# A minibinder against an M15 family peptidase

The starting design is a 64-residue minibinder that lays its second and third helices, and the loop between them, against an M15 family peptidase from an Elusimicrobiota bacterium, possibly one domain of a larger protein. All structures and outcomes here are computed by modelling, and none is measured.

Target: MVKVLTYEEKVNLFGDPKPKPADKNGYAILDKKFLENIKMFEFPVIGKYMFHVKVFSQLLKVLEQVKEAGLDKEIDVKITRQAGGTFVPRYQRWSPNYPLSSHAFGIAIDMFSVGSDGVIEKTKWSKEFVKIFKQNGFVWGGDFKSFYDPIHFEVNKIL

Starting design: MSELKKVAKEIIKKSKGDLEKFQEESAEYLIKNYGKPSKKESDIDNLRRGRAFAIFMMLYFKYK

Predicted structure:
């Protein structure tokens, strides 16, 4: 069973985003003090993205190791730039009736693989690619039992 | 300058740099111009809309 952090664990580790619904369509307004933790970083392979200051180095290490292993060729950088990404201030399922997304904590990344053509379930990663994320404190959405989300990786511990 | 960059600068001006107001106005813009997100989590158009909001937030911190 893959473990994702609970909401309370995310708040304790990363700060309380104190979300307010921007509307009924799942956009969130996040607290100014919390947002001080969300900064823009330059990542190997994929370029500039916002991430939580406590764990950006873990994503940096992932992408350095992916590049060193020659596995960066698996990432469709263009589609990831258009439809993937990291920080997104939103609720899960695009509804304020659900918990805030891990993307809103700045601890998750969605990427598309080469050949997926922007189709989420067609994204495929080598075992070695996923292992690099797991070795750096991430869980992979392809391991989720209730919903197959192969584009998704998120932090489950601070290293 | 991309379309989103121009819009973000306009919203920064209208919000007078206030972060909460910027977030409100950005969400309003996205609903008006990209439509409502669907409830289907895997909908690629939802992902594109989320990416656009993230771009607005990046641009706010760059140009505020």
């Amino acid at each position: 069973m893959v473990k994702v952090l609970t909401y309370e664990e995310k708040v304790n580790l990363f700060g309380d985003p104190k979300p307010k619904p921007a509307d009924k369509n799942g956009y969130a307004i996040l607290d100014k003090k919390f947002l001080e933790n969300i900064k823009m970083f330059e990542f190997p392979v994929i370029g500039k993205y916002m991430f939580h200051v406590k764990v950006f180095s873990q994503l940096l290490k992932v992408l350095e190791q992916v590049k060193e292993a020659g596995l960066d060729k698996e990432i469709d950088v263009k589609i990831t730039r258009q439809a993937g990404g990291t920080f997104v201030p939103r609720y899960q399922r695009w509804s304020p009736n659900y918990p805030l997304s891990s993307h809103a904590f700045g601890i998750a990344i969605d990427m598309f693989s080469v050949g997926s053509d922007g189709v989420i379930e067609k994204t495929k990663w080598s075992k070695e690619f996923v292992k690099i994320f797991k070795q750096n404190g991430f869980v992979w959405g392809g391991d989720f039992k209730s919903f197959y989300d192969p584009i998704h990786f998120e932090v489950n511990k601070i290293l | 300058m991309s379309e989103l960059k121009k819009v973000a600068k306009e919203i920064i001006k209208k919000s007078k740099g206030d972060l909460e107001k910027f977030q409100e106005e950005s969400a309003e813009y996205l609903i008006k111009n990209y439509g409502k997100p669907s409830k289907k989590e895997s909908d690629i158009d939802n992902l594109r809309r989320g990416r656009a909001f993230a771009i607005f937030m990046m641009l706010y911190f760059k140009y505020k």

Helix 2 runs along the target's Tyr27, Ile29 and Leu35. The loop reaches the target's Trp94 and Phe147, while helix 3 covers its Ala83, Phe112 and Met50. Each round makes replacements in the binder and compares the result with the parent, the best design so far.

## The helices and their connecting loop

What happens with A27D/L47P? The binder's Ala27 rests on target Tyr27, and Leu47 on target Ala83, Phe112 and Ile120. The pair ranks far worse, and no reliable bound structure emerges. Proline may disrupt helix 3, or aspartate may sit poorly against a ring; this round cannot separate the two.

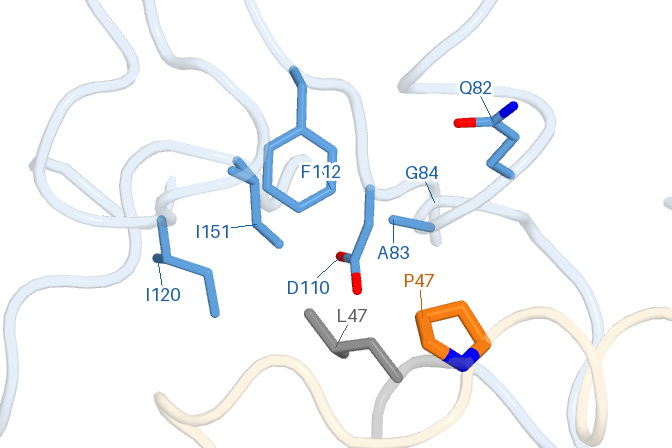
L47P near target Ala83, Phe112 and Ile120, with the old side chain gray, the new one orange and target residues blue. Dashes in these pictures mark polar contacts in a single prediction; only those that persist from model to model count as bonds in the text.

How does P37L fare, where the loop's proline touches target Asn25, Tyr27 and Trp94? The ranking is essentially unchanged, and the parent stays. Leucine keeps Asn25 and Trp94 but leaves Tyr27, suggesting some latitude here.

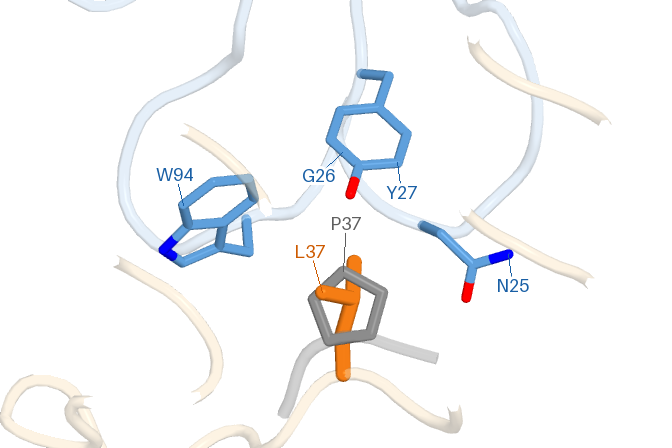
P37L beside target Asn25, Tyr27 and Trp94.

What about S42N, at a serine that only grazes target Ile120? It is predicted to improve binding and becomes the parent. Asparagine settles against Ile120 and target Phe147, probably because it is long enough to span the gap.

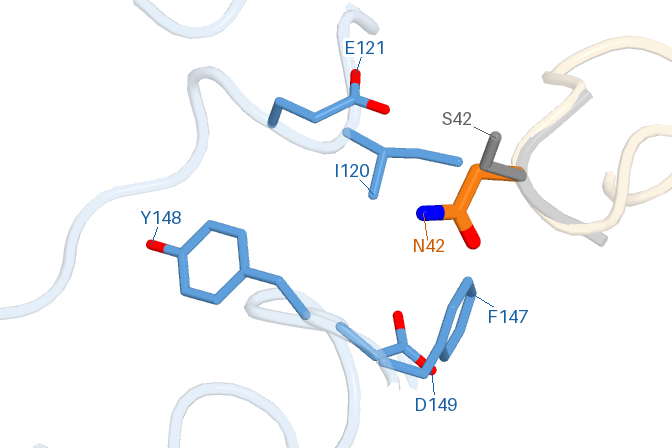
S42N near target Ile120, Glu121 and Phe147.

What follows from E41Q/R51Q? Glu41 lies on target Phe147. Arg51 touches target Tyr49 and hydrogen-bonds to the backbone of target Arg81, close to its like charge. The result is a predicted loss. Gln41 keeps Phe147, while Gln51 bonds to the target's Gly84 backbone instead. Arginine's contacts may outweigh the repulsion, though Glu41's charge has gone too.

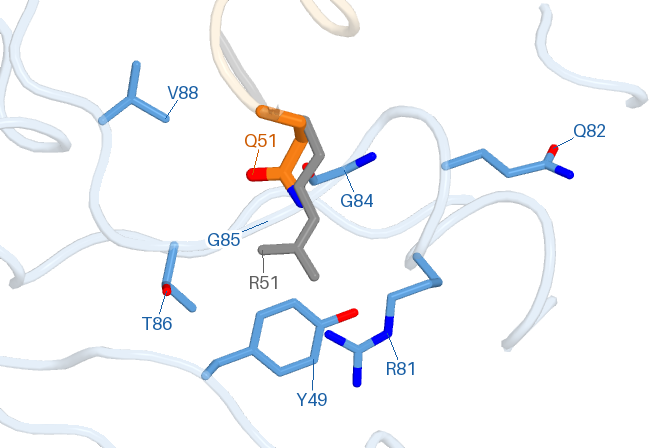
R51Q near target Tyr49, Arg81 and Gly84.

## Around the target's Tyr27 and Ile29

What do two aromatics, E24W/A27Y, do where Glu24 meets target Ile29 and Ala27 meets target Tyr27? They rank far worse. Both keep those neighbors and add target Ala22, but the binder's Leu30 and Phe53 lose Tyr27. The added bulk plausibly crowds out existing packing.

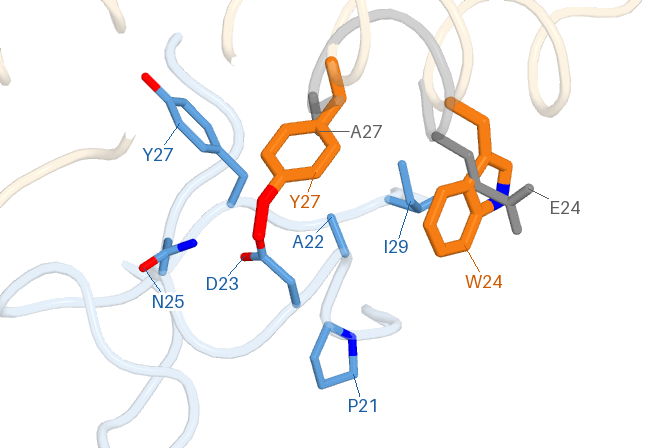
E24W/A27Y near target Ala22, Tyr27 and Ile29.

And Q23W/G50Y? Gln23 lies against target Ile29 and hydrogen-bonds to the target's Leu30 backbone, while Gly50 skims target Val88 and Trp94. The predicted loss is large, with no dependable placement of the binder. Either ring might lack room, and tryptophan may be unable to reproduce glutamine's bond.

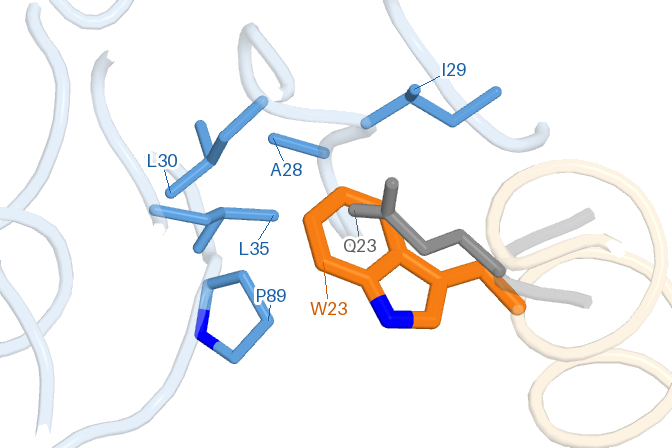
Q23W near target Ile29 and Leu30.

Where does K36M/F53D lead, given that Lys36 touches target Asn25 and Phe53 touches target Tyr27 and Pro89? It is predicted to impair binding greatly. Both positions keep their neighbors, so the contacts alone do not explain it. A charge on that hydrophobic patch could be costly, but methionine may contribute.

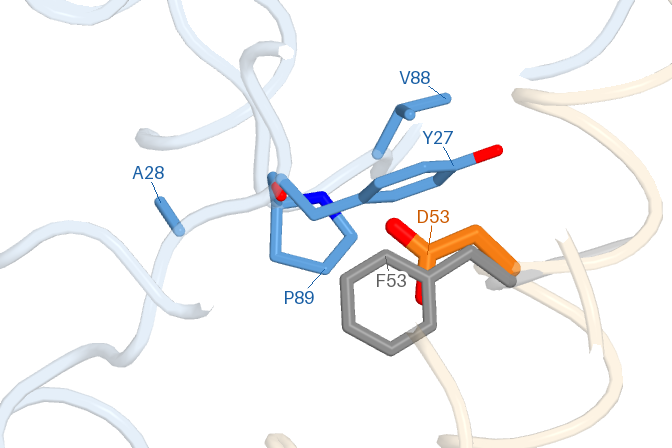
F53D beside target Tyr27 and Pro89.

What does A27V do on its own to the alanine facing target Tyr27? It ranks better and is carried forward. Valine keeps Tyr27 and reaches target Ala22, although the binder's Ile31 and Ile44 lose target Tyr27 and Phe112, respectively. A modest increase in hydrophobic bulk seems to fill the space.

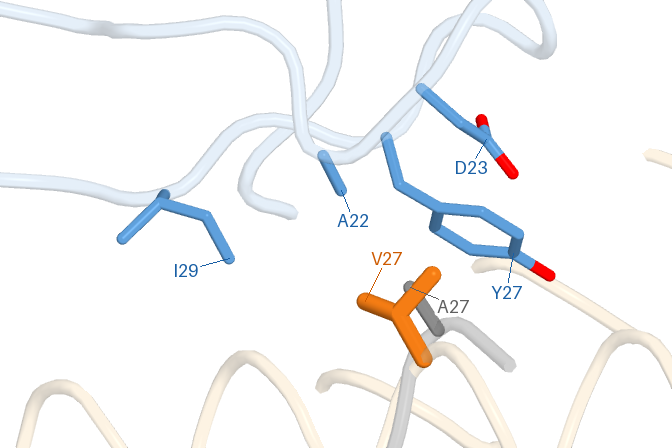
A27V near target Ala22 and Tyr27.

What comes of adding two hydroxyls with F22Y/F53Y? Phe22 has no consistent target partner, while Phe53 rests on target Tyr27 and Pro89. This is a predicted gain, and both replacements join the parent. Tyr53 keeps its packing and hydrogen-bonds to the target's Ala28 backbone. That bond is a plausible cause, but Tyr22, still without steady contact, could matter through the binder's fold.

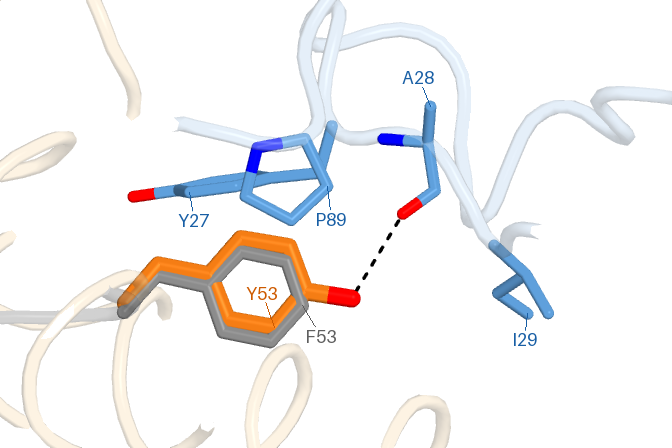
F53Y near target Tyr27, Ala28 and Pro89.

## Around the target's Trp94, Phe112 and Ile120

How is N46D received, where asparagine lies against target Trp94? It ranks worse. Aspartate still touches the ring, while the binder's Asn42 slips away from target Glu121. A neutral amide probably suits this aromatic surface better than a negative charge.

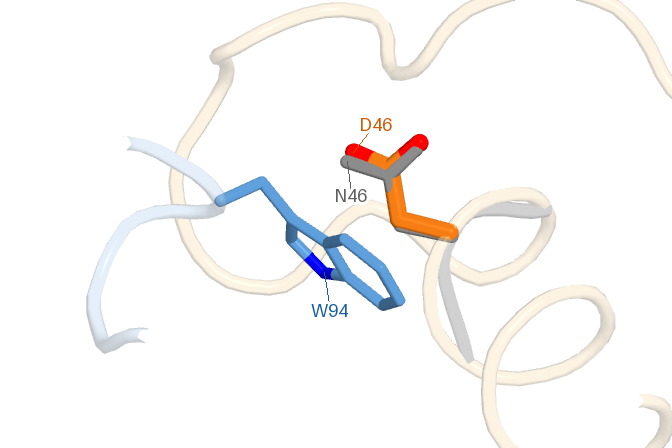
N46D beside target Trp94.

What about N42V? In the current parent, Asn42 touches target Ile120, Glu121 and Phe147, and hydrogen-bonds to Glu121. The replacement is predicted to impair binding. Valine keeps the two hydrophobic neighbors but loses Glu121, suggesting that packing is only part of this position's job.

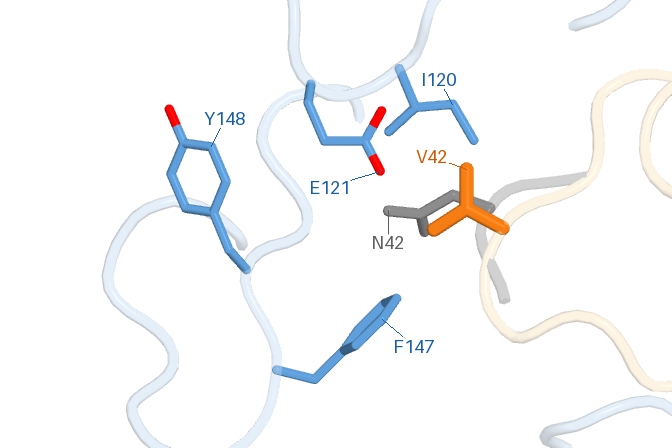
N42V near target Ile120, Glu121 and Phe147.

What results from I31H/L47W, with Ile31 on target Asp23 and Leu47 among target Ala83, Phe112 and Ile120? The pair ranks far worse. His31 hydrogen-bonds to Asp23. Trp47 bonds to the Ala83 backbone and reaches target Val88, His103 and Asp110, but abandons Phe112 and Ile120, while the binder's Asn42 loses target Glu121. The new contacts apparently fail to make up for the old fit, though neither replacement is tested alone.

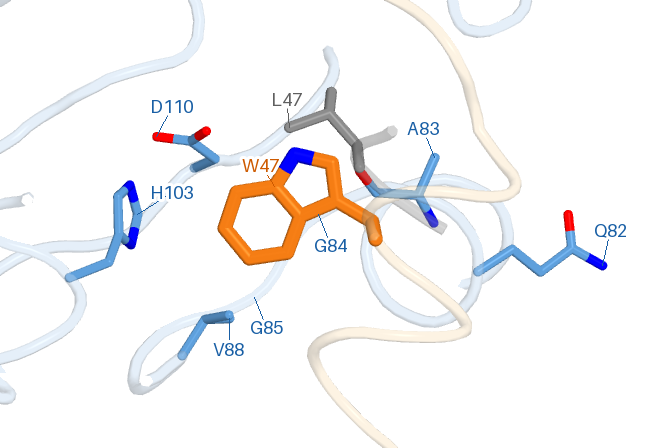
L47W near target Ala83, Val88, His103 and Asp110.

How does R49I turn out, at an arginine that just brushes target Tyr27 and Trp94? It brings a predicted loss. Isoleucine packs against Tyr27, but the binder's Ile31 loses target Asp23 and Asn42 loses packing with target Glu121. Small shifts elsewhere may outweigh the local contact.

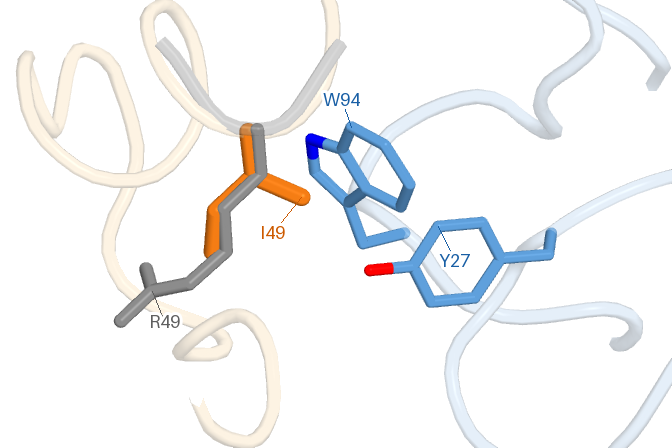
R49I near target Tyr27 and Trp94.

## Along helix 2, the loop and helix 3

What does the charge reversal E20R do to a design whose Glu20 forms a salt bridge with target Lys20? The ranking hardly moves, and the parent is retained. Arginine loses the bridge and only grazes target Ile29, so the bridge appears to contribute little.

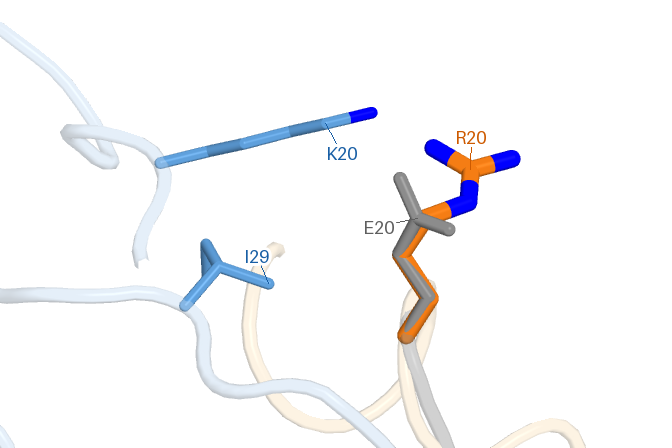
E20R near target Lys20 and Ile29.

What if V27A restores alanine where valine touches target Ala22 and Tyr27? It ranks worse. Ala22 is out of reach again, and the binder's Pro37 loses Tyr27. Valine's extra bulk seems useful in this parent too.

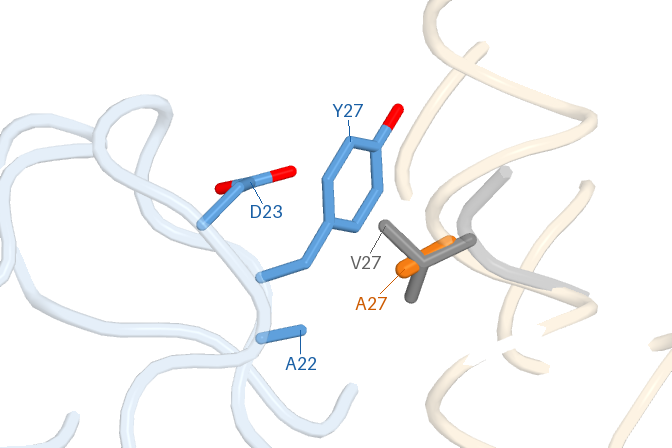
V27A near target Ala22 and Tyr27.

And if N42S restores serine, where asparagine meets target Ile120, Glu121 and Phe147? That is predicted to impair binding. Serine scarcely reaches Ile120 and Glu121, losing both Phe147 and the hydrogen bond. Of the three side chains tried here, asparagine seems best to combine reach and polarity.

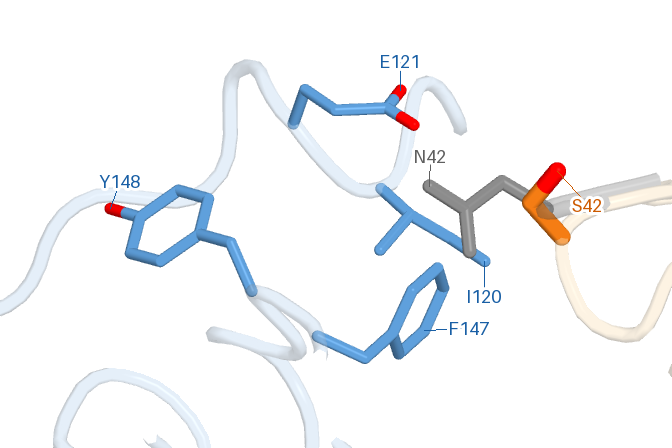
N42S near target Ile120, Glu121 and Phe147.

How does R51Y compare, given arginine's contact with target Tyr49 and its backbone bond to the like-charged target Arg81? It ranks worse. Tyrosine lies against Arg81 but loses both the bond and Tyr49. Glutamine lost these too, which suggests they matter more than relief from repulsion.

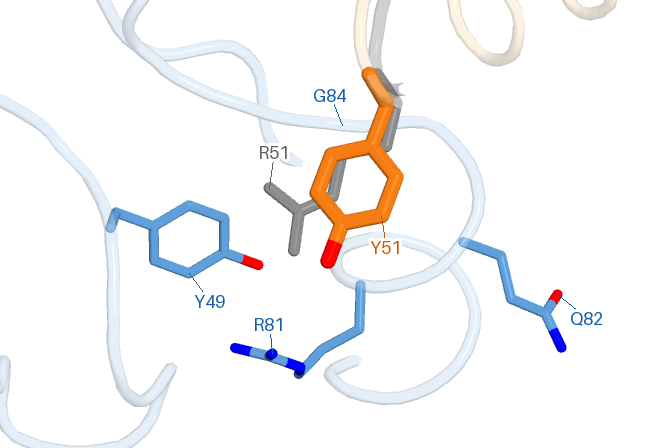
R51Y near target Tyr49 and Arg81.

What happens with E20L/E24D, where Glu20 pairs with target Lys20 and Glu24 rests on target Ile29? The predicted loss is large. Leu20 only skims target Ile29 and Leu30, and Asp24 hardly reaches Ile29. Since E20R shed the salt bridge without a clear cost, suspicion falls on aspartate, which is shorter and less suited to helices, although leucine could contribute.

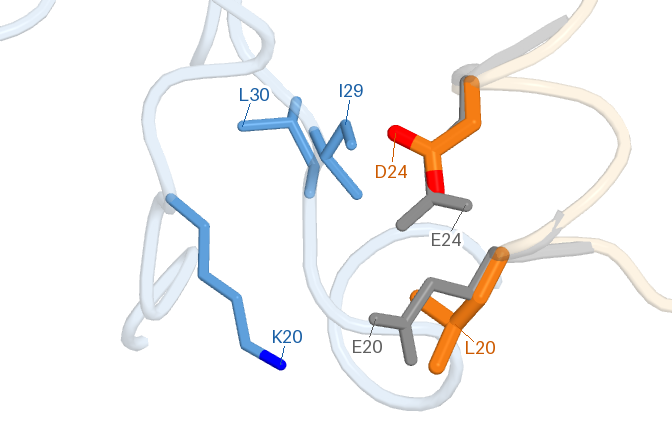
E20L/E24D near target Lys20, Ile29 and Leu30.

What does L30N do where the binder's leucine lies on target Tyr27? It ranks far worse, and the complex can no longer be modelled with confidence. A polar amide probably undermines hydrophobic packing against the ring, within the binder, or both.

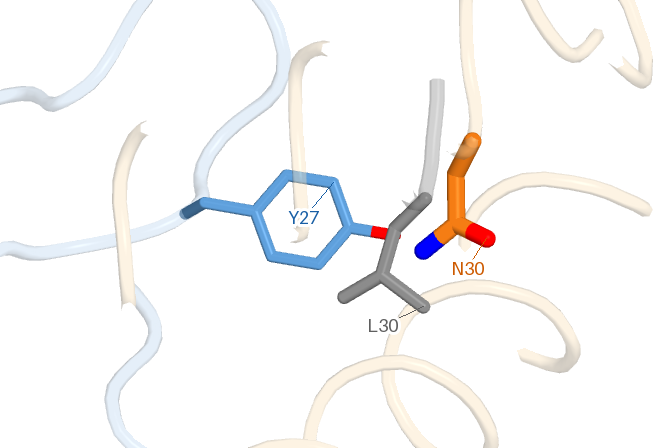
L30N, overlaid on the parent's pose, beside target Tyr27.

## What the target wants

The best design carries F22Y/A27V/S42N/F53Y. It ranks far better than the start, with a confidently predicted interface.

Final design: MSELKKVAKEIIKKSKGDLEKYQEESVEYLIKNYGKPSKKENDIDNLRRGRAYAIFMMLYFKYK

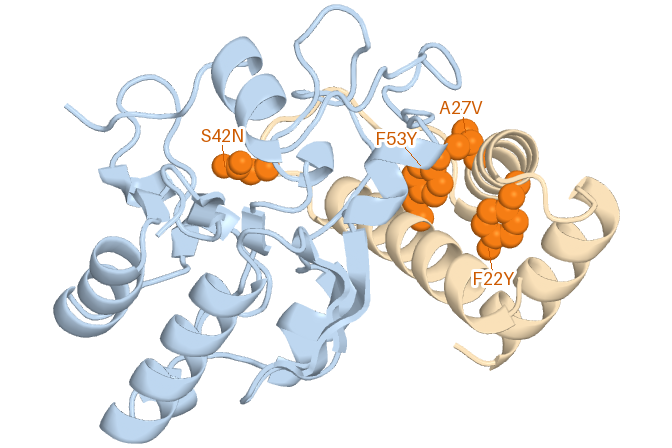
The whole final complex, with the target pale blue, the binder pale orange and side chains that differ from the start as orange spheres.

Around the target's Tyr27, the predictions favor close hydrophobic packing: valine at binder position 27 and leucine at 30. Tyrosine at 53 adds a bond to the target's backbone, though it was tested only together with Tyr22.

Elsewhere they favor particular polar side chains in the binder: Asn42 reaching target Ile120, Glu121 and Phe147, neutral Asn46 against target Trp94, and Arg51 bonding to the target's Arg81 backbone. Arg49 is preferred to isoleucine. Evidence from paired replacements also supports keeping Gln23 and Glu24 on target Ile29, and Leu47 against target Phe112 and Ile120. Binder positions 20 and 37 tolerate arginine and leucine, respectively.

The predictions argue against negative charge beside the target's aromatic rings, a polar amide at binder position 30, proline within helix 3, and large rings in snug sites, although several of these warnings rest on paired replacements. Added contacts alone are a poor guide, especially when they displace packing already in place.